The site on this target, a DUF3168 domain-containing protein, posed a problem of mixed chemistry. Its strands and loops placed aliphatic and aromatic side chains right beside charged ones, so a binder had to cover nonpolar surface without cutting polar groups off from water and leaving them unpaired.

Target sequence: MIQASELKKEIVKLLKSKFVYQVYGKEVTEGYKKPSFFVDLRLTSQRDETINIVSKSFHCQIVYFQKKINEADMLHTVETITELLTVRHPRGQKKKLLLRIGERYLPVSNLEQGFTGKNNNIMTMDFDVEFYDFSSEKENVELMRSVSVNERLEE

Starting design, a helical minibinder of 94 residues: SSKKILKEIKKLLKEILSLLKSPDVKEDKNIRKIAKFLKKVKKKLKKIKKDLESGKELDSDVLYNFYVSADTHSVLVREFINQVARKRKRDANN

Predicted complex (target, then binder):
């Protein structure tokens, strides 16, 4: 089961893999450093699919607070973040967006960028993450998995 | 590589087929529902397998569909086995 805090932590970790900037988890009105990132993650829907299995949808917003106006840096930052969200070995005409969290692979969709701010270049990148997950964490019965799956394959 | 992906797909398909043969599928509504989702994943994996065996390039679409299908498989298989174990425990207590 993937918790919102774990998903947010992994997104922050991805940003820190390519950038040395401070990453804030909560929006601040003053006192944040520049350049920096802010990451907001919100559960937008959870739908029951069957017993103990749900589909979860999250919306993520990454905000980049640029210190000094620089279009080349903005374009580079957008491209770098987009590549962090891209399938590892792609040569296709369409790029597919995927987020790896431990052993899980979560589809990413609706990636959009925006710009705002009067005296600061502020860039936003918004995207959705939607996946199947457990509605509650319960211990698995490891014996039954071993018997059901491997017993017939080994014979 | 295409070879590694094909090997993994074959493994995932064997696991699904083994679970779908369980008599518990016919005996429990919740296990039947999970089995319906497993059949959908089976169909997606078979399509990827057929495409790769016919020489389709391992592009970003194929790789994406594989990772998403394998991820869904991991959730469904874990819960299928859990529900079978719970059902059999209930049956043993009756």

Nothing was measured in the lab; every structure and outcome was computed. Each variant was built on and compared with the best design so far, called the parent.

## Variant 1: R78K

Arg78, on binder helix 4, lay against the target's Phe134 and Asn140 and formed a salt bridge with Glu137. When R78K was evaluated, it was predicted to bind about as strongly as the parent, which was retained. Lys78 kept the positive charge but touched only Phe134, suggesting that the salt bridge had contributed little.

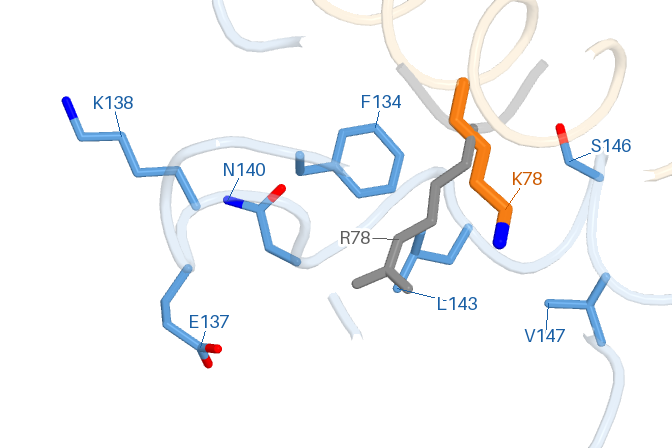
R78K near target Phe134, Glu137 and Asn140, with the old side chain in gray, the new one in orange and target residues in blue. Only one of the repeated predictions is pictured each time, with dashes for its possible hydrogen bonds; the text follows the consensus of the predictions, so the two can differ.

## Variant 2: N30D

Asn30, on binder helix 3, rested on the target loop residue Ile51. N30D probably made no difference to predicted binding and was not kept. Aspartate, nearly the same shape as asparagine, still met Ile51, and its charge appeared to be tolerated.

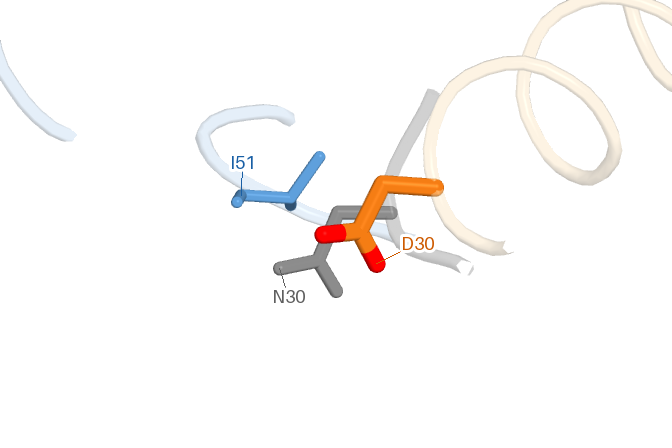
N30D beside target Ile51.

## Variant 3: Y64N

Tyr64, on binder helix 4, spanned the target's Val87, Lys96, Leu98 and Pro107. With Y64N in place, the target was predicted to be engaged less well, so the parent stood. Asn64 reached Lys96 and Leu98 but lost Val87 and Pro107. A small polar amide was probably a poor substitute for a ring on this largely nonpolar patch.

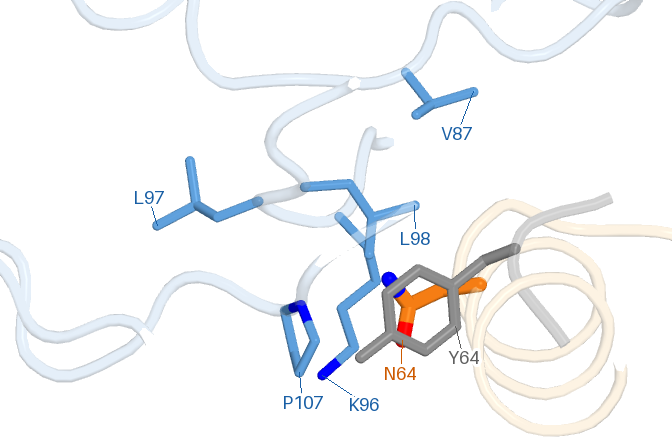
Y64N among target Val87, Lys96, Leu98 and Pro107.

## Variant 4: L19T and F37R

Leu19, on binder helix 1, touched target Val149, while Phe37, on helix 3, lay over target Glu49 and Thr50. Together, L19T and F37R were expected to lower affinity, and both were dropped. Thr19 made no lasting contact, and the binder shifted on the target. Arg37 gained a salt bridge and a backbone hydrogen bond with Glu49 but left Thr50. The new polar bonds may not have repaid the lost nonpolar packing, though neither replacement was tested alone.

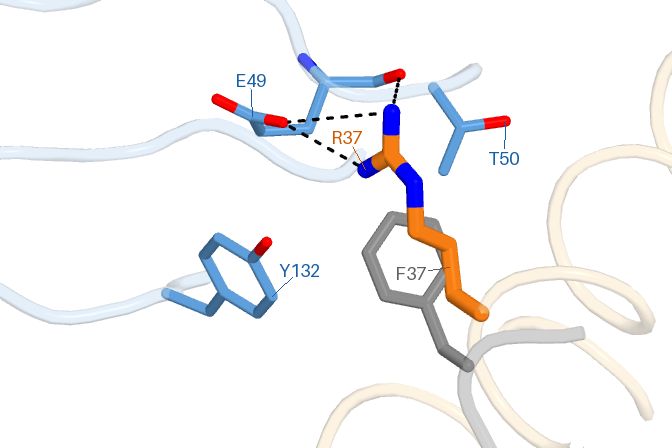
F37R with target Glu49, Thr50 and Tyr132.

## Variant 5: R78I and Q83T

On binder helix 4, Arg78 contacted target Phe134, Glu137 and Asn140, and Gln83 touched target Ile51. The takeaway for R78I with Q83T was that modelled binding deteriorated, so neither was kept. Ile78 retained only Phe134, and Thr83 lost Ile51. Elsewhere, binder Lys33 gained a hydrogen bond to the target's Glu49 backbone, and binder Phe37 reached target Tyr132. Both new residues branch at the beta carbon, which helices tend to disfavor, but the cost could not be assigned to either.

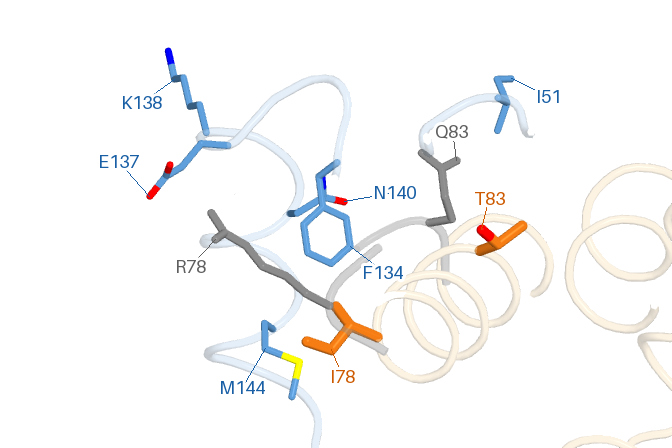
R78I and Q83T with target Ile51, Phe134, Glu137 and Asn140.

## Variant 6: K33F

Lys33, on binder helix 3, only grazed target Thr50. Bearing K33F, the binder was predicted to bind far less strongly, and the replacement was discarded. The variant could not be placed reliably on the target, so there were no new contacts to explain the loss. A rigid ring may have fitted poorly where a flexible, positive side chain had sat near target Glu49.

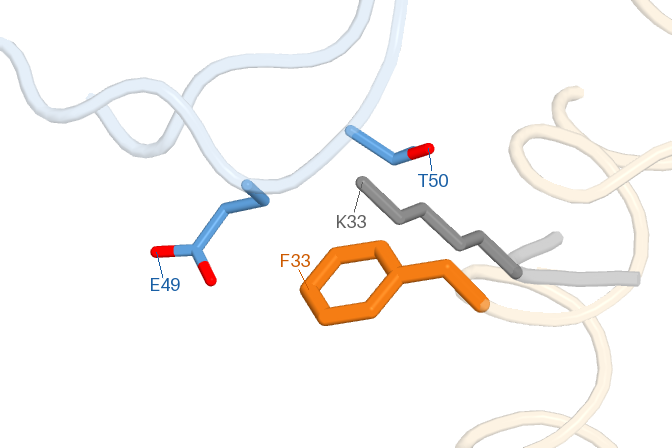
K33F, overlaid on the parent's pose, with target Glu49 and Thr50.

## Variant 7: A70F

Ala70, on binder helix 4, had no consistent contact with the target. On evaluation, A70F was predicted to bind more strongly, and this variant became the parent. Phe70 settled against the target strand residue Tyr105, and binder Asp59 picked up a contact with target Gln93. The larger side chain probably covered aromatic surface that alanine could not reach.

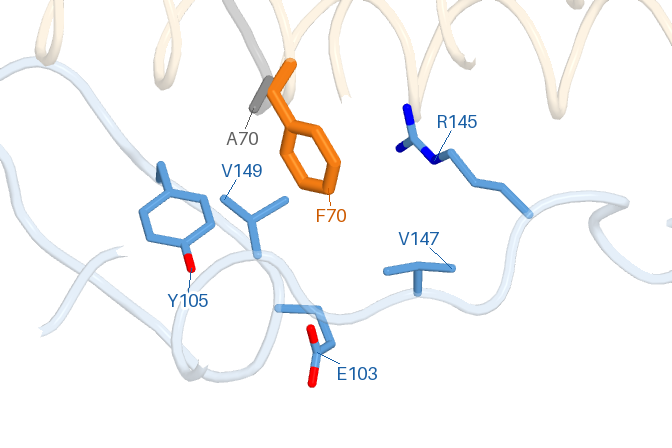
A70F near target Glu103, Tyr105 and Arg145.

## Variant 8: E79M

Glu79, on binder helix 4, lay against target Asn52 and Ile53 and was hydrogen-bonded to Asn52. In the prediction, E79M greatly impaired binding, and it was not adopted. Met79 still touched both residues and added target Phe134, but the hydrogen bond disappeared, and binder Tyr64 lost target Pro107. Extra nonpolar contact apparently could not replace the carboxylate's pairing with the Asn52 loop.

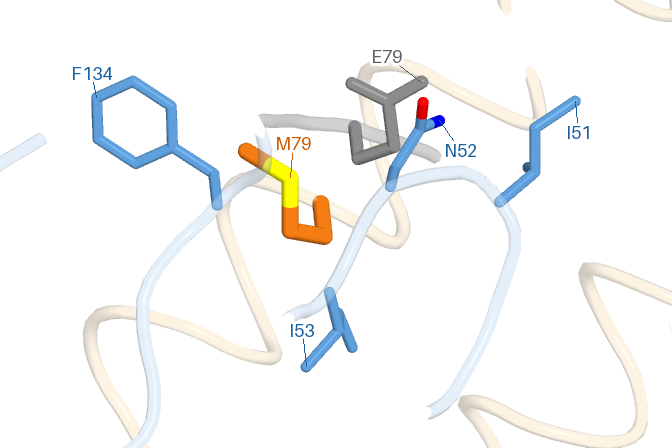
E79M with target Asn52, Ile53 and Phe134.

## Variant 9: D61E and R78K

On helix 4 of this parent, Asp61 formed a salt bridge with target Lys96, while Arg78 now touched only target Phe134. With D61E and R78K in place, the target was predicted to be engaged better, and both were carried forward. Glu61 touched Lys96 without the salt bridge, Lys78 stayed on Phe134, and the binder's pose moved. These contacts did not explain the gain. R78K had been neutral alone, but in a different parent, so the credit stayed with the pair.

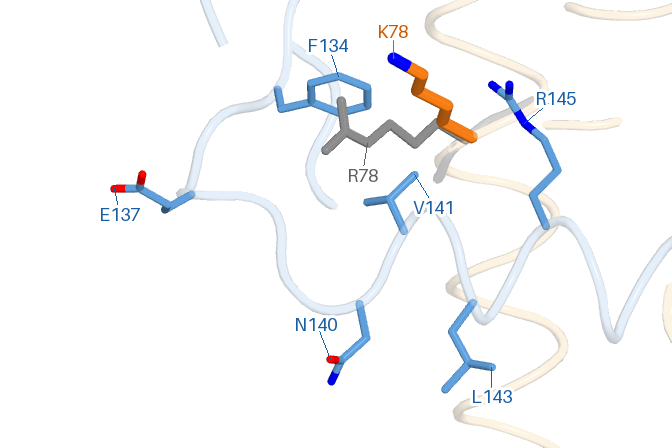
R78K near target Phe134, Glu137 and Asn140.

## Variant 10: S18D

Ser18, on binder helix 1, made no stable contact with the target. S18D was expected to leave affinity about the same, and the parent was unchanged. The pose shifted, but Asp18 also found no steady partner, which probably explained why its charge mattered little.

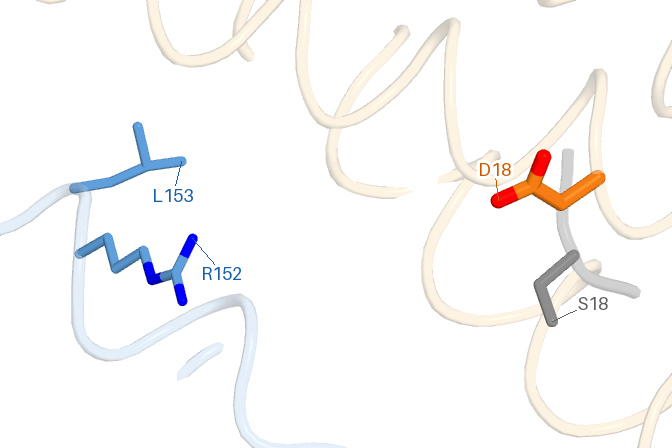
S18D with target Arg152 and Leu153.

## Variant 11: Y67H and D71M

On binder helix 4, Tyr67 covered target Leu98 and Tyr105. Binder Asp71 lay along target Arg104 and Tyr105, making a salt bridge to the first and a hydrogen bond to the backbone of the second. The result for Y67H with D71M was that computed binding deteriorated sharply, and both were rejected. No dependable bound arrangement emerged. Methionine could supply neither of aspartate's polar bonds, and histidine offered a smaller, more polar ring, so either or both may have been responsible.

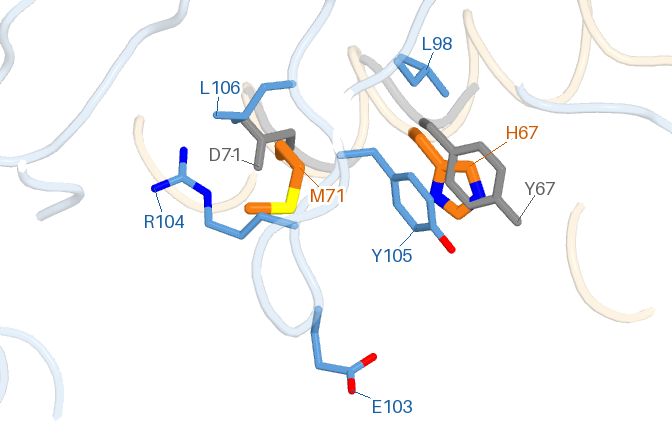
Y67H and D71M with target Leu98, Arg104 and Tyr105.

## Variant 12: L76F

Leu76, on binder helix 4, just brushed target Ile53. Bearing L76F, the binder was predicted to bind more strongly and became the new parent. Phe76 pressed against both Ile53 and Tyr132 on the target's strands. As the pose adjusted, binder Ile34 reached target Thr50 and binder Phe37 reached Tyr132, while binder Val75 and Ile81 lost target Asp133 and Met144, respectively. The broader ring probably filled a nonpolar space that leucine had left open.

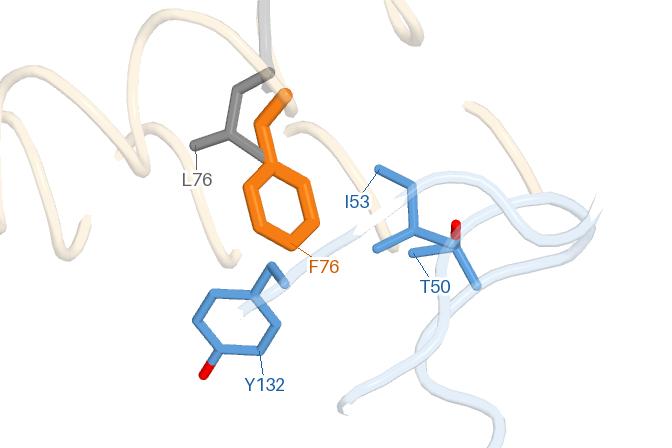
L76F with target Thr50, Ile53 and Tyr132.

## Variant 13: Y67V and F70Y

Binder Tyr67 and Phe70, a turn apart on helix 4, both lay against target Tyr105, and Tyr67 also met target Leu98. Evaluated together, Y67V and F70Y gave far weaker predicted binding, and the parent stayed. Val67 kept both partners, whereas Tyr70 no longer held a contact. Valine probably covered less surface, and the added hydroxyl may have displaced the ring at position 70, but the two effects were not separated.

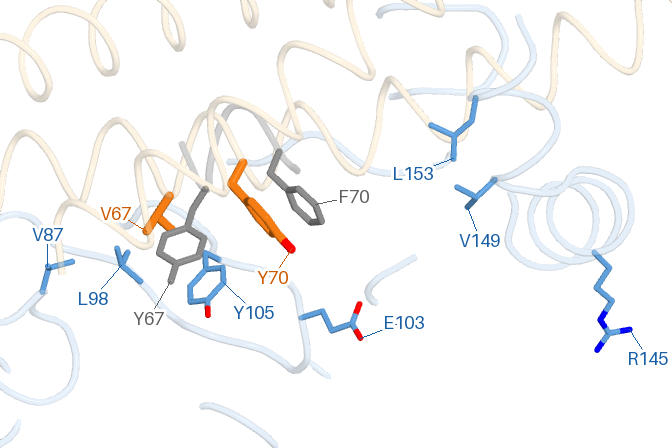
Y67V and F70Y with target Leu98, Glu103 and Tyr105.

## Variant 14: F70L and R86A

On binder helix 4, Phe70 rested on target Tyr105, and Arg86 made only glancing contact with target Asn140. F70L with R86A probably made no difference to modelled binding, and neither was carried forward. Leu70 kept the Tyr105 contact, Ala86 had no partner, and binder Tyr64 added target Leu97. In this combination, position 70 seemed to need nonpolar reach more than an aromatic ring.

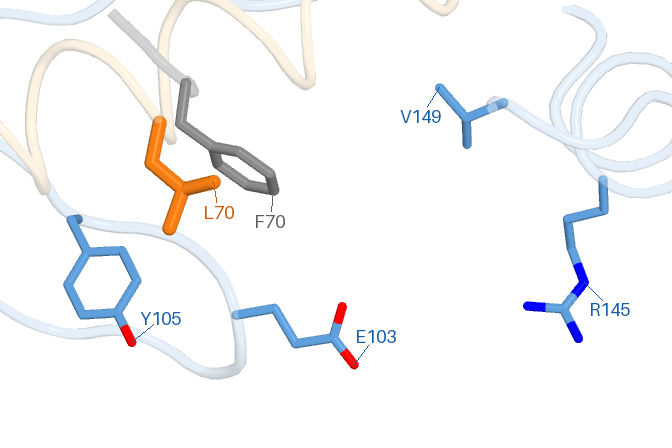
F70L near target Glu103, Tyr105 and Arg145.

## Variant 15: Q83S

Gln83, on binder helix 4, leaned on target Ile51. With Q83S in place, the target was predicted to be engaged about as well as by the parent, which was kept. Ser83 fell short of Ile51, but binder Asn30 gained a hydrogen bond to that residue's backbone. The glutamine contact was probably either minor or offset by the new bond.

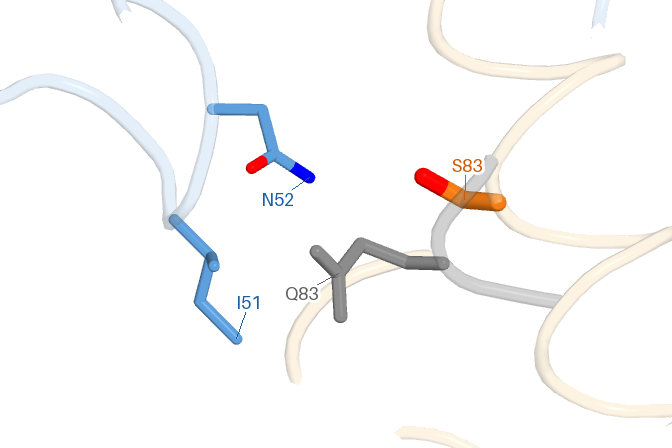
Q83S beside target Ile51 and Asn52.

## Variant 16: E79H and Q83I

On binder helix 4, Glu79 was hydrogen-bonded to target Asn52 and touched Ile53, while binder Gln83 met target Ile51. E79H with Q83I was expected to lower affinity, and the pair was dropped. His79 bonded to target Thr50 instead and touched Ile51, Asn52, Ile53 and Phe134, while Ile83 only skimmed Ile51 and Asn52. Binder Ile34 lost Thr50, and binder Val75 lost Ile53 and Phe134. As with E79M, losing the Asn52 hydrogen bond was a plausible cause, although Q83I may have contributed.

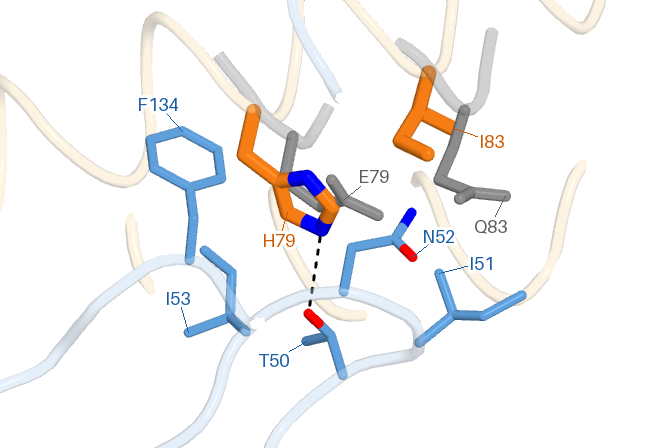
E79H and Q83I with target Thr50, Ile51, Asn52, Ile53 and Phe134.

## The resulting design

The best design was variant 12, which carried A70F, D61E, R78K and L76F. It was predicted to bind far better than the starting design, and its interface was modelled with confidence.

Final sequence: SSKKILKEIKKLLKEILSLLKSPDVKEDKNIRKIAKFLKKVKKKLKKIKKDLESGKELDSEVLYNFYVSFDTHSVFVKEFINQVARKRKRDANN

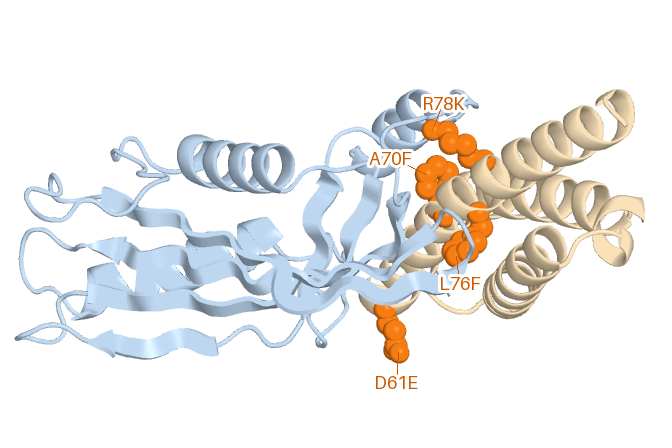
The whole final complex, with the target in pale blue, the binder in pale orange and the side chains that differ from the start as orange spheres.

## What this target wanted from a binder

The predictions favored an interface carried by binder helix 4, with large side chains over two mostly nonpolar patches. At one, binder Tyr64 and Tyr67 together covered target Val87, Leu98, Tyr105 and Pro107, helped by a nonpolar residue at position 70 long enough to reach Tyr105. Phenylalanine served there, as did leucine alongside R86A. At the other, binder Val75 and Phe76 covered target Ile53, Tyr132 and Phe134, with phenylalanine preferred to leucine at position 76. Ile34 and Phe37 from binder helix 3 extended this contact to target Thr50.

The favored designs also kept two acidic binder residues: Glu79, bonded to target Asn52, and Asp71, paired with target Arg104 and the Tyr105 backbone. The evidence for binder Phe37, Tyr67 and Asp71 came only from double replacements, as did the benefit of Glu61 with Lys78. Binder positions 18, 30, 83 and 86 each tolerated at least one replacement.

The predictions argued against shrinking the binder's interface tyrosines, replacing Glu79 with methionine or putting phenylalanine at position 33. Less directly, they argued against arginine at position 37 and beta-branched residues at 78 and 83. An added salt bridge or extra contact did not guarantee stronger predicted binding, and the clearest gains came from extending nonpolar side chains toward nearby target surface while leaving Asp71 and Glu79 in place.